Biochemist: The target is a ferredoxin, an iron-sulfur electron carrier. Its sequence is: MTHVITSLCLRDSGCVEVCPVDCIVPGVPQGEHPWYYIDPDTCIDCGACVPACPYNAIFPADDVPAAYTAKGGEYISRVGLTGHYEGTNDHGVQVVLETVKQLEAGEVVDLTPDTEANAAFFQSGPGYKANDTDEAKAARGG

The starting binder is this nanobody: QVQLVESGGGLVQAGGSLRLSCAASGSISNAKSVGWYRQAPGKQRELVAAILIYGEIYYADSVKGRFTLSRDNAKNTVYLQMNSLKPEDTAVYYCNVKLRRHYWGQGTQVTVSS

This is the structural model for those sequences.
């Protein structure tokens, strides 16, 4: 089994530092791949990344909610949305996202489609080549 | 910057035991993970055991119940107790500490004869 990053991710990068097998890659270009992605073929299912995420965006693959009920104020980040998020990541660097939606309390979102996006990023997307960015290098400490 | 020096490798009969040690030149108490990898000839390097950021210990399925990972923060040292060794455990064993990036030792050879 593997862990999955969902569209609740707002590019904090804390998960990258704690992954012992370096299977987590920041998505680029951000407009097409707006969050971070776990390679299911490399993931050892250790769970270290789950508590490292301040947005609680990471789940065991078997536990990805089909009916995520929002507490209110959190965001989802998916291609095609047209909103605005500004925040800071684990290192104090500004994050700006344009493909987001802020959720209302009680709003229900199916997160299960996000599972496929993790695998697809490595199978047909940029995969580990996305680590050649300044953001990815900063997340790994250089 | 952390420098890592492994010791305790060698030749051992199947069913035997070895204890690997890894001495760190700096504090490893803030590490995101601390543990051991191994690489057998012709294979990819694999994670054997690690103490993870919140204190849980991961073991590869192939070593669960036979290997025990521990650390001594006062000595900045990590230990891998390897019991019931099998020929399949033959590999170069590398100490690893991850702060933001990985720091590696030079490796210590473990050879398990049948």
């Amino acid at each position: 089994m593997t862990h999955v990053i969902t569209s609740l991710c707002l590019r904090d990068s804390g998960c990258v530092e704690v992954c012992p097998v370096d299977c987590i890659v920041p998505g680029v270009p951000q407009g097409e791949h707006p969050w971070y992605y776990i390679d299911p073929d490399t993931c050892i299912d250790c769970g270290a990344c789950v508590p490292a995420c301040p947005y609680n965006a990471i789940f065991p693959a078997d536990d990805v909610p089909a009916a995520y009920t929002a507490k209110g104020g959190e965001y989802i980040s998916r291609v095609g949305l047209t909103g605005h998020y500004e925040g800071t990541n684990d290192h104090g660097v500004q994050v700006v996202l344009e493909t987001v939606k802020q959720l209302e309390a009680g709003e229900v979102v199916d997160l299960t489609p996000d599972t496929e996006a993790n695998a697809a990023f490595f199978q047909s997307g940029p995969g580990y080549k996305a680590n050649d960015t300044d953001e990815a290098k900063a997340a790994r400490g250089g | 910057q952390v420098q890592l020096v492994e010791s305790g490798g060698g030749l051992v009969q199947a069913g035997g035991s070895l204890r690997l040690s890894c001495a760190a030149s700096g504090s490893i108490s803030n590490a995101k993970s601390v543990g051991w990898y191994r690489q057998a000839p012709g294979k990819q390097r694999e994670l054997v055991a690690a103490i993870l950021i919140y204190g849980e210990i991961y073991y590869a399925d192939s070593v669960k119940g036979r290997f025990t990972l521990s650390r001594d923060n006062a000595k900045n040292t990590v230990y891998l107790q390897m019991n019931s060794l099998k020929p399949e455990d033959t590999a170069v064993y590398y100490c690893n500490v991850k702060l933001r990036r990985h720091y590696w030792g030079q490796g210590t050879q473990v050879t398990v004869s049948s």

Where do they meet?

Structural biologist: Mainly on target helices and loops spanning Val16 to Asp22 and Ile44 to Ala52, plus His91 and Ala138 to Gly141. Numbering is sequential along each chain, with no antibody scheme. All structures and changes in binding here come from computation, not measurement.

Biochemist: The first step is Tyr54→Asp/Arg100→Lys. In CDR2, Tyr54 rests against target Pro51 and hydrogen-bonds to its backbone. In CDR3, Arg100 salt-bridges to target Glu17, hydrogen-bonds to His91 and the Ala138 backbone, and touches Gly141. What is the expected outcome?

Structural biologist: Probably greatly diminished binding, so the start remains the working design. No reliable pose emerges. Aspartate may suit the nonpolar proline poorly, but the replacements' effects cannot be separated here.

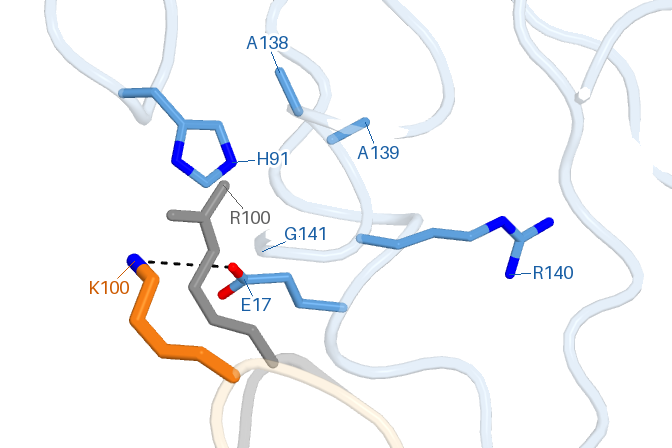
Arg100→Lys near target Glu17, His91 and Ala138, with the old side chain gray, the new one orange and target residues blue. In every panel, a dashed line is a polar contact in that particular model; only those that persist from model to model count as bonds in the text.

Biochemist: Binder Ile53 touches target Val18, while Tyr54 meets Pro51. Is the Ile53→Tyr/Tyr54→Phe variant a stronger binder?

Structural biologist: Yes, predicted stronger, and it becomes the working design. Tyr53 keeps Val18, and Phe54 covers target Pro51 and Ala52, though Arg100 stops packing against His91. The two rings may cover this nonpolar patch better, but neither earns the credit alone.

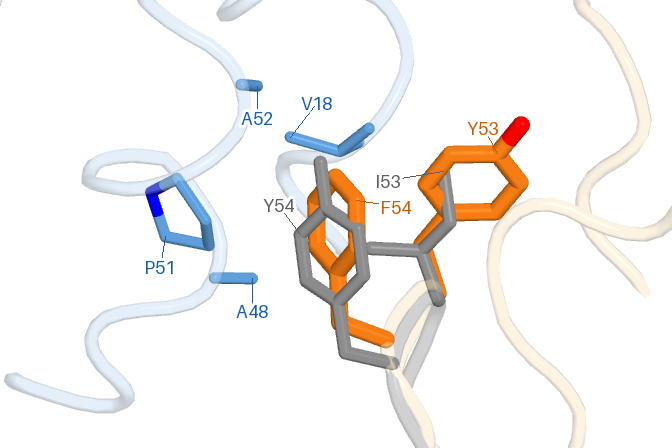
Ile53→Tyr/Tyr54→Phe beside target Val18, Ala48, Pro51 and Ala52.

Biochemist: Arg100 still reaches target Glu17, His91, Ala138 and Gly141. Is Arg100→Ser positive, negative or null for affinity?

Structural biologist: Strongly negative, the prediction says, with no dependable placement of the binder. Serine is presumably too short to span those residues, and it offers Glu17 no countercharge.

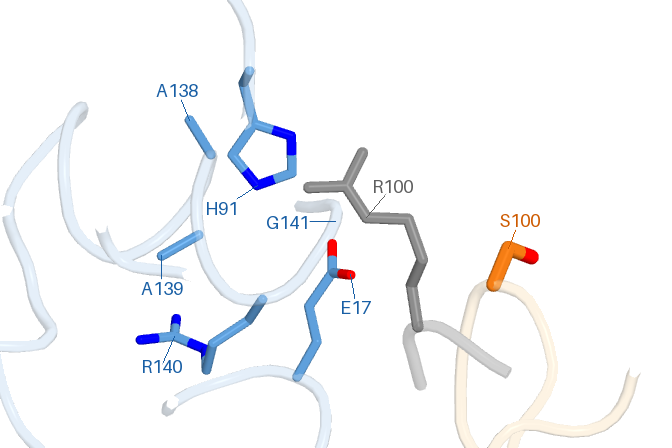
Arg100→Ser laid onto the earlier pose, near target Glu17, His91 and Ala138.

Biochemist: Tyr53 lies against target Val18, and Arg100 pairs with Glu17. Tell me what Tyr53→Arg/Arg100→Lys does to affinity.

Structural biologist: It lowers predicted affinity sharply and leaves the binding geometry uncertain. A charge beside the nonpolar valine could be costly, although this step does not isolate it.

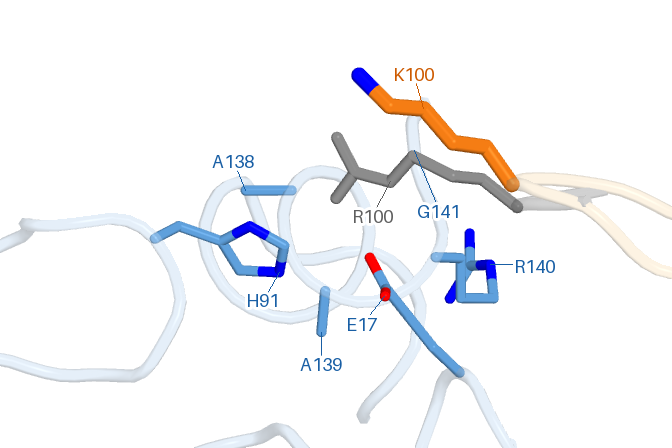
Arg100→Lys overlaid on the earlier pose, near target Glu17 and His91.

Biochemist: Ser33 in CDR1 grazes target Pro20, and His102 in CDR3 hydrogen-bonds to target Asp22. Does Ser33→Asp/His102→Ile favour binding or disfavour it?

Structural biologist: It heavily disfavours modelled binding, and no convincing complex forms. Isoleucine's side chain cannot make that hydrogen bond, and aspartate brings negative charge toward an acidic stretch. Either could be responsible.

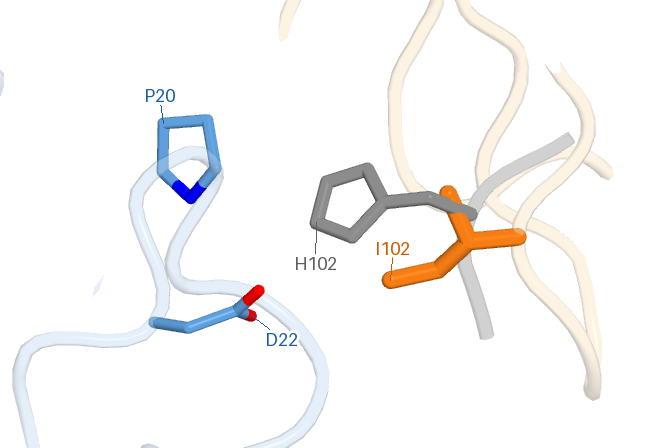
His102→Ile placed on the earlier pose, beside target Pro20 and Asp22.

Biochemist: Leu52 in CDR2 sits against target Cys46 and Ala48. What should I expect from Leu52→Ala?

Structural biologist: Much weaker predicted binding, without a trustworthy pose. Trimming leucine to a methyl group probably leaves a gap over this target loop and gives up buried nonpolar surface.

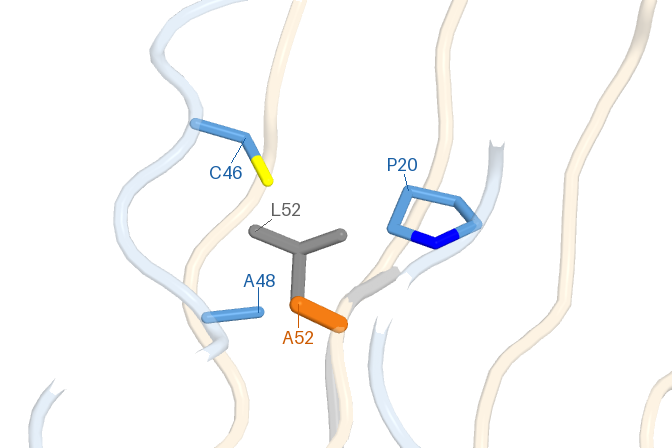
Leu52→Ala laid onto the earlier pose, near target Pro20, Cys46 and Ala48.

Biochemist: Ser33 only brushes target Pro20. Does Ser33→Leu make a stronger binder than the working design?

Structural biologist: No, it is computed to be far weaker. Leu33 does pack against Pro20, and Leu52 gains target Pro20 and Ile44. But binder Lys32 loses its salt bridge to target Glu17, and framework Tyr37 loses its hydrogen bond to the Pro20 backbone. The extra bulk seems to displace useful polar contacts.

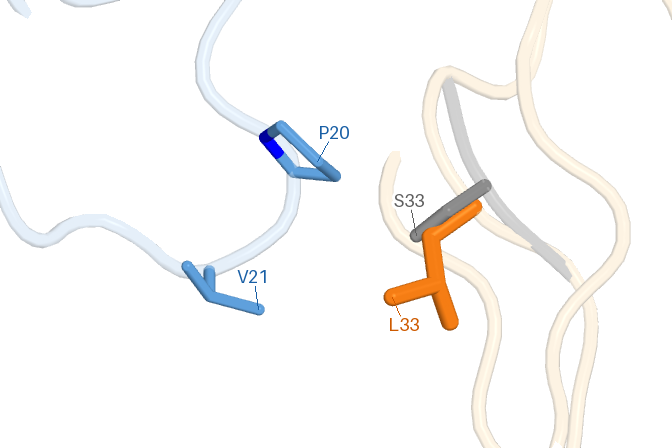
Ser33→Leu beside target Pro20 and Val21, with the old binder laid onto the new pose.

Biochemist: In CDR2, Phe54 covers target Pro51 and Ala52, while Tyr58 meets Ile44 and Cys46. Rate Phe54→Ile/Tyr58→Trp for affinity.

Structural biologist: Positive, by prediction, and both replacements enter the working design. Trp58 keeps that packing and adds a hydrogen bond to the Ile44 backbone, while Ile54 merely skims Pro51. Arg100 packs against target His91 again, but Leu52 leaves Ala48, and binder Lys98 loses its bond to the Glu17 backbone. The indole's broad face and NH donor plausibly help, though position 54 may also contribute.

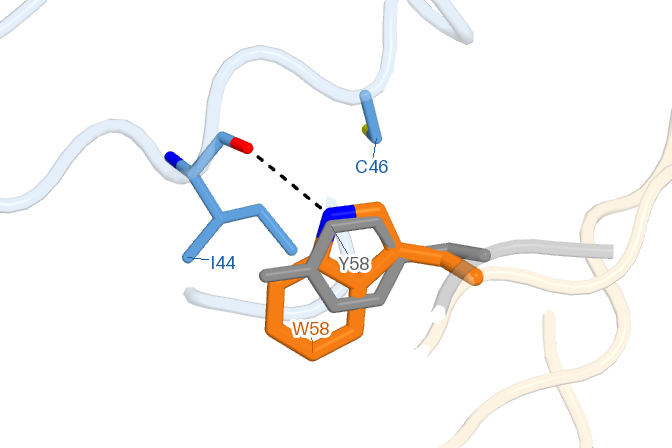
Tyr58→Trp beside target Ile44 and Cys46.

Biochemist: Tyr53 now touches target Val18, Ala48 and Ala52, hydrogen-bonding to both alanine backbones. What does Tyr53→Thr do to affinity?

Structural biologist: It is expected to lower it greatly. Thr53 retains only Val18, apparently lacking the length to carry a hydroxyl across to the alanines.

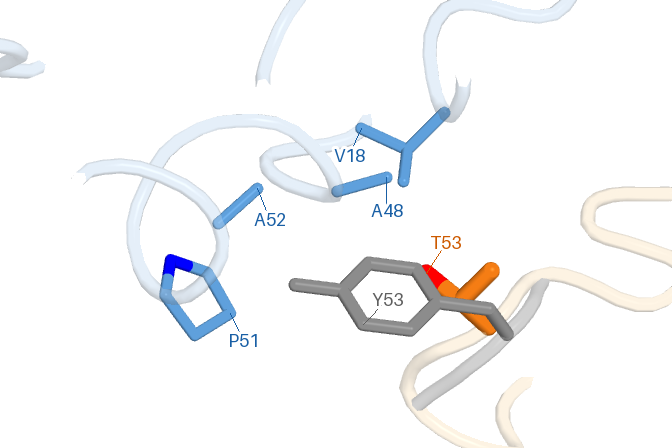
Tyr53→Thr near target Val18, Ala48 and Ala52.

Biochemist: Tyr53 bonds to those target alanines, and Trp58 to the target's Ile44 backbone. Does Tyr53→Ile/Trp58→Tyr favour binding or disfavour it?

Structural biologist: It strongly disfavours predicted binding. Ile53 touches just Val18, and Tyr58 just Ile44. Restoring these starting residues removes backbone hydrogen bonds and packing at both positions, which likely explains the drop.

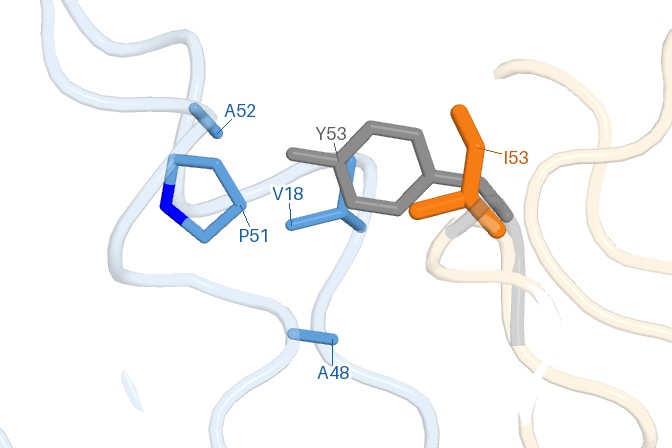
Tyr53→Ile near target Val18, Ala48 and Ala52.

Biochemist: Ser33 and Ile54 make only glancing contact with target Pro20 and Pro51, respectively. What is the expected outcome of Ser33→Gln/Ile54→Gly?

Structural biologist: Probably much poorer binding, with no settled pose in the prediction. Glutamine might crowd Pro20, or glycine might loosen CDR2, but such light contacts do not explain the loss by themselves.

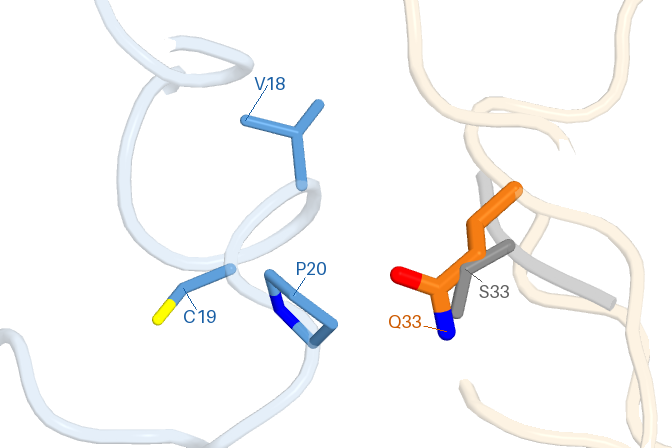
Ser33→Gln near target Val18, Cys19 and Pro20.

Biochemist: His102 hydrogen-bonds to target Asp22. Is the His102→Lys variant a stronger binder?

Structural biologist: No, predicted far weaker, and it cannot be placed reliably. Positive charge near the aspartate is apparently not enough. Histidine's compact ring may position a hydrogen bond that flexible lysine does not reproduce.

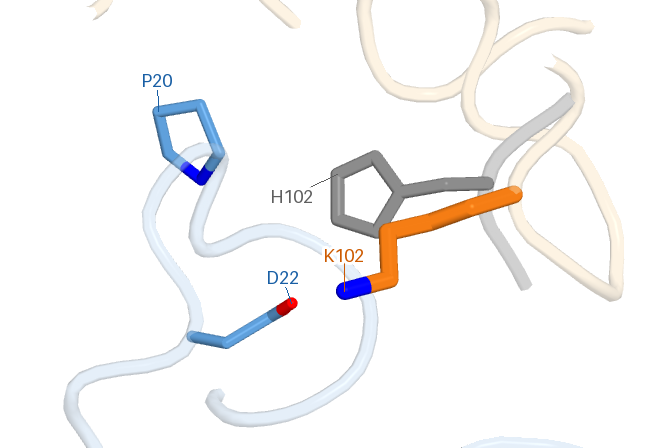
His102→Lys overlaid on the earlier pose, beside target Pro20 and Asp22.

Biochemist: Ser33 grazes target Pro20, and Arg100 contacts Glu17, His91, Ala138 and Gly141. How do you rate Ser33→Gly/Arg100→Lys?

Structural biologist: Very negative for computed affinity, with no clear binding arrangement. Glycine could make CDR1 too flexible, and lysine offers fewer hydrogen bonds than arginine, but the cause is unresolved.

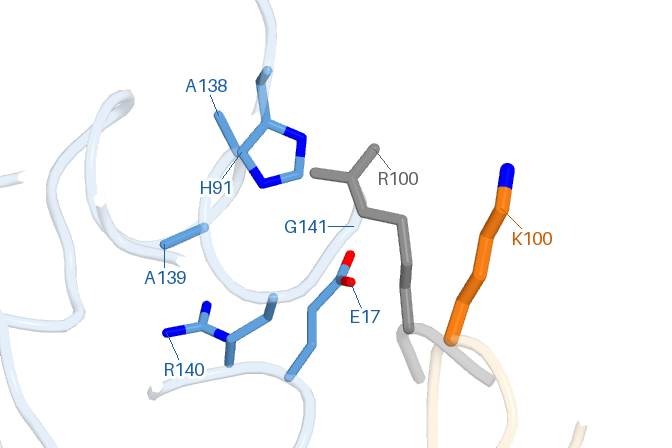
Arg100→Lys near target Glu17, His91 and Gly141.

Biochemist: Next to Arg100 and those contacts, binder Leu99 lightly touches target Glu17. Tell me what Leu99→His/Arg100→Lys does to affinity.

Structural biologist: It leaves predicted affinity about unchanged, so the working design stays. His99 has no persistent target contact. Lys100 keeps Glu17, Gly141 and the His91 hydrogen bond but misses Ala138, and Lys32 loses its salt bridge. Lysine can therefore serve here, at least beside His99, suggesting that its partner replacements drove the earlier losses.

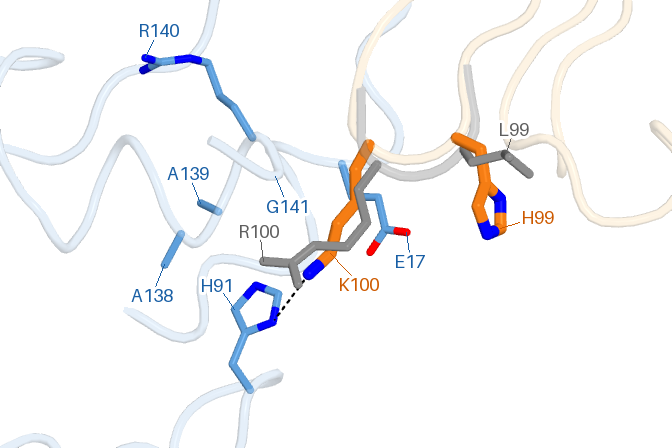
Leu99→His/Arg100→Lys near target Glu17, His91, Ala138 and Gly141.

Biochemist: Glu56 in CDR2 makes no lasting contact with the target. Does Glu56→Gln favour binding or disfavour it?

Structural biologist: It favours modelled binding and joins the working design. Gln56 only brushes target Cys46, so contacts explain little. Removing a negative charge may ease repulsion from this acidic target.

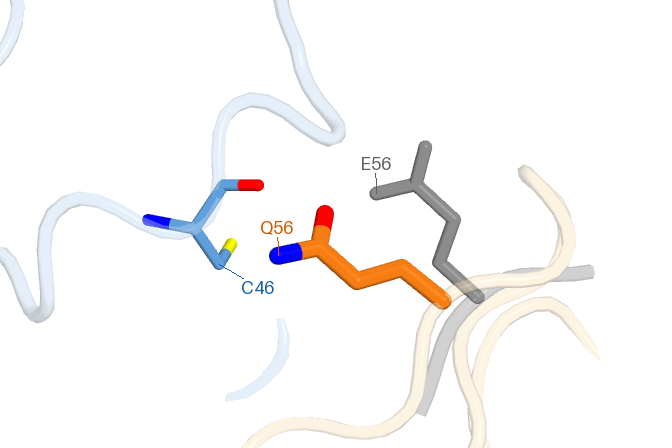
Glu56→Gln near target Cys46.

Biochemist: Trp58 lies on target Ile44 and Cys46, and His102 bonds to Asp22. What is expected of Trp58→Ser/His102→Lys?

Structural biologist: Greatly diminished binding is predicted, with no credible pose. His102→Lys is already damaging alone, and exchanging the broad indole for serine probably sacrifices packing too.

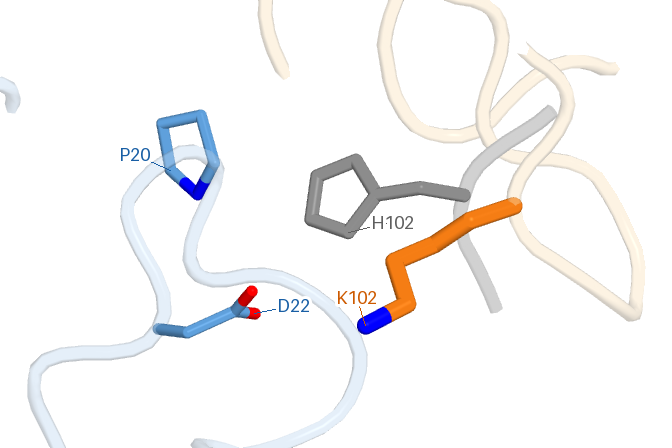
His102→Lys placed on the earlier pose, near target Pro20 and Asp22.

Biochemist: In the working design, Tyr53 contacts target Val18 and Ala48 and bonds to the latter's backbone. Is Tyr53→Arg stronger?

Structural biologist: No, much weaker in the prediction, and its position on the target is unclear. Arginine has length and hydrogen-bond donors, but its charge likely suits this nonpolar patch poorly. That could also account for the earlier Tyr53→Arg/Arg100→Lys result.

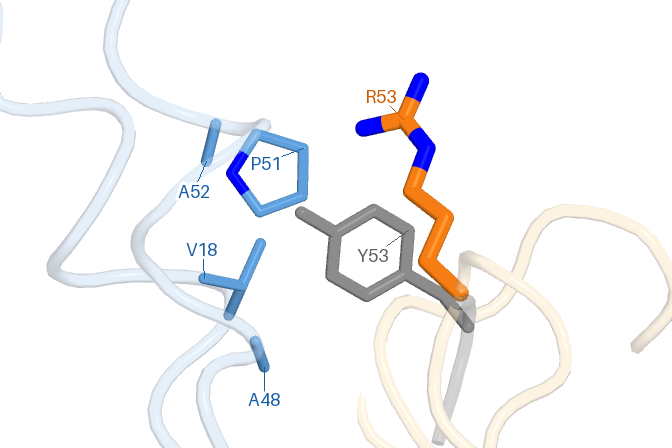
Tyr53→Arg laid onto the earlier pose, near target Val18 and Ala48.

Biochemist: With Gln56 present, Tyr53 and Trp58 bond to the backbones of target Ala48 and Ile44. Rate Tyr53→Ile/Trp58→Tyr in this setting.

Structural biologist: Most likely strongly negative, as modelled. Their contacts again shrink to target Val18 and Ile44. Target Glu17 gains a backbone bond from Lys98 and a salt bridge from Arg100 but loses its bridge to Lys32, and Arg100 stops packing against His91. That rearrangement apparently cannot repay the losses in CDR2.

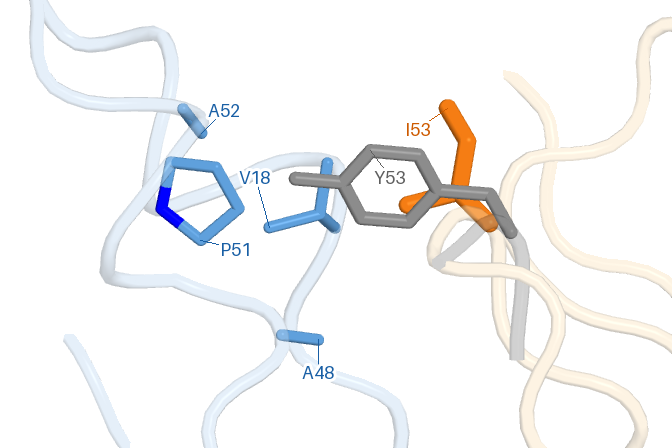
Tyr53→Ile beside target Val18, Ala48 and Pro51.

Biochemist: Which design comes out best overall?

Structural biologist: The one carrying Ile53→Tyr/Tyr54→Ile/Glu56→Gln/Tyr58→Trp, all in CDR2. It is predicted to bind far better than the start, with a confidently modelled interface. Its sequence is: QVQLVESGGGLVQAGGSLRLSCAASGSISNAKSVGWYRQAPGKQRELVAAILYIGQIWYADSVKGRFTLSRDNAKNTVYLQMNSLKPEDTAVYYCNVKLRRHYWGQGTQVTVSS

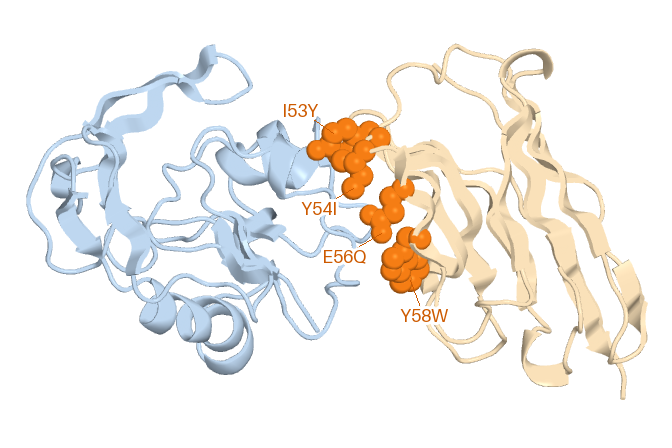
The final complex, with the target pale blue, the binder pale orange and side chains that differ from the start as orange spheres.

Biochemist: So what does this target want from a binder?

Structural biologist: The predictions favour aromatic side chains that both cover nonpolar surface and hydrogen-bond to backbone: Tyr53 at target Val18 and Ala48, and Trp58 at Ile44 and Cys46. Beside them, they favour leucine's bulk at binder position 52 and neutral glutamine over glutamate at 56, and they accept isoleucine at 54.

The polar contacts persist from the start. Lys32 pairs with target Glu17, Lys98 with Asp22 and the Val16 and Cys19 backbones, and His102 with Asp22. Framework Tyr37 and Leu47 hold target Pro20. These lysines and framework residues are never varied, so their value is inferred from contacts alone. Binder position 100 appears to need a long, positive side chain reaching target Glu17 and His91.

The predictions argue for keeping serine at binder position 33, and for avoiding alanine at 52, arginine or shorter side chains at 53, serine at 100 and lysine at 102.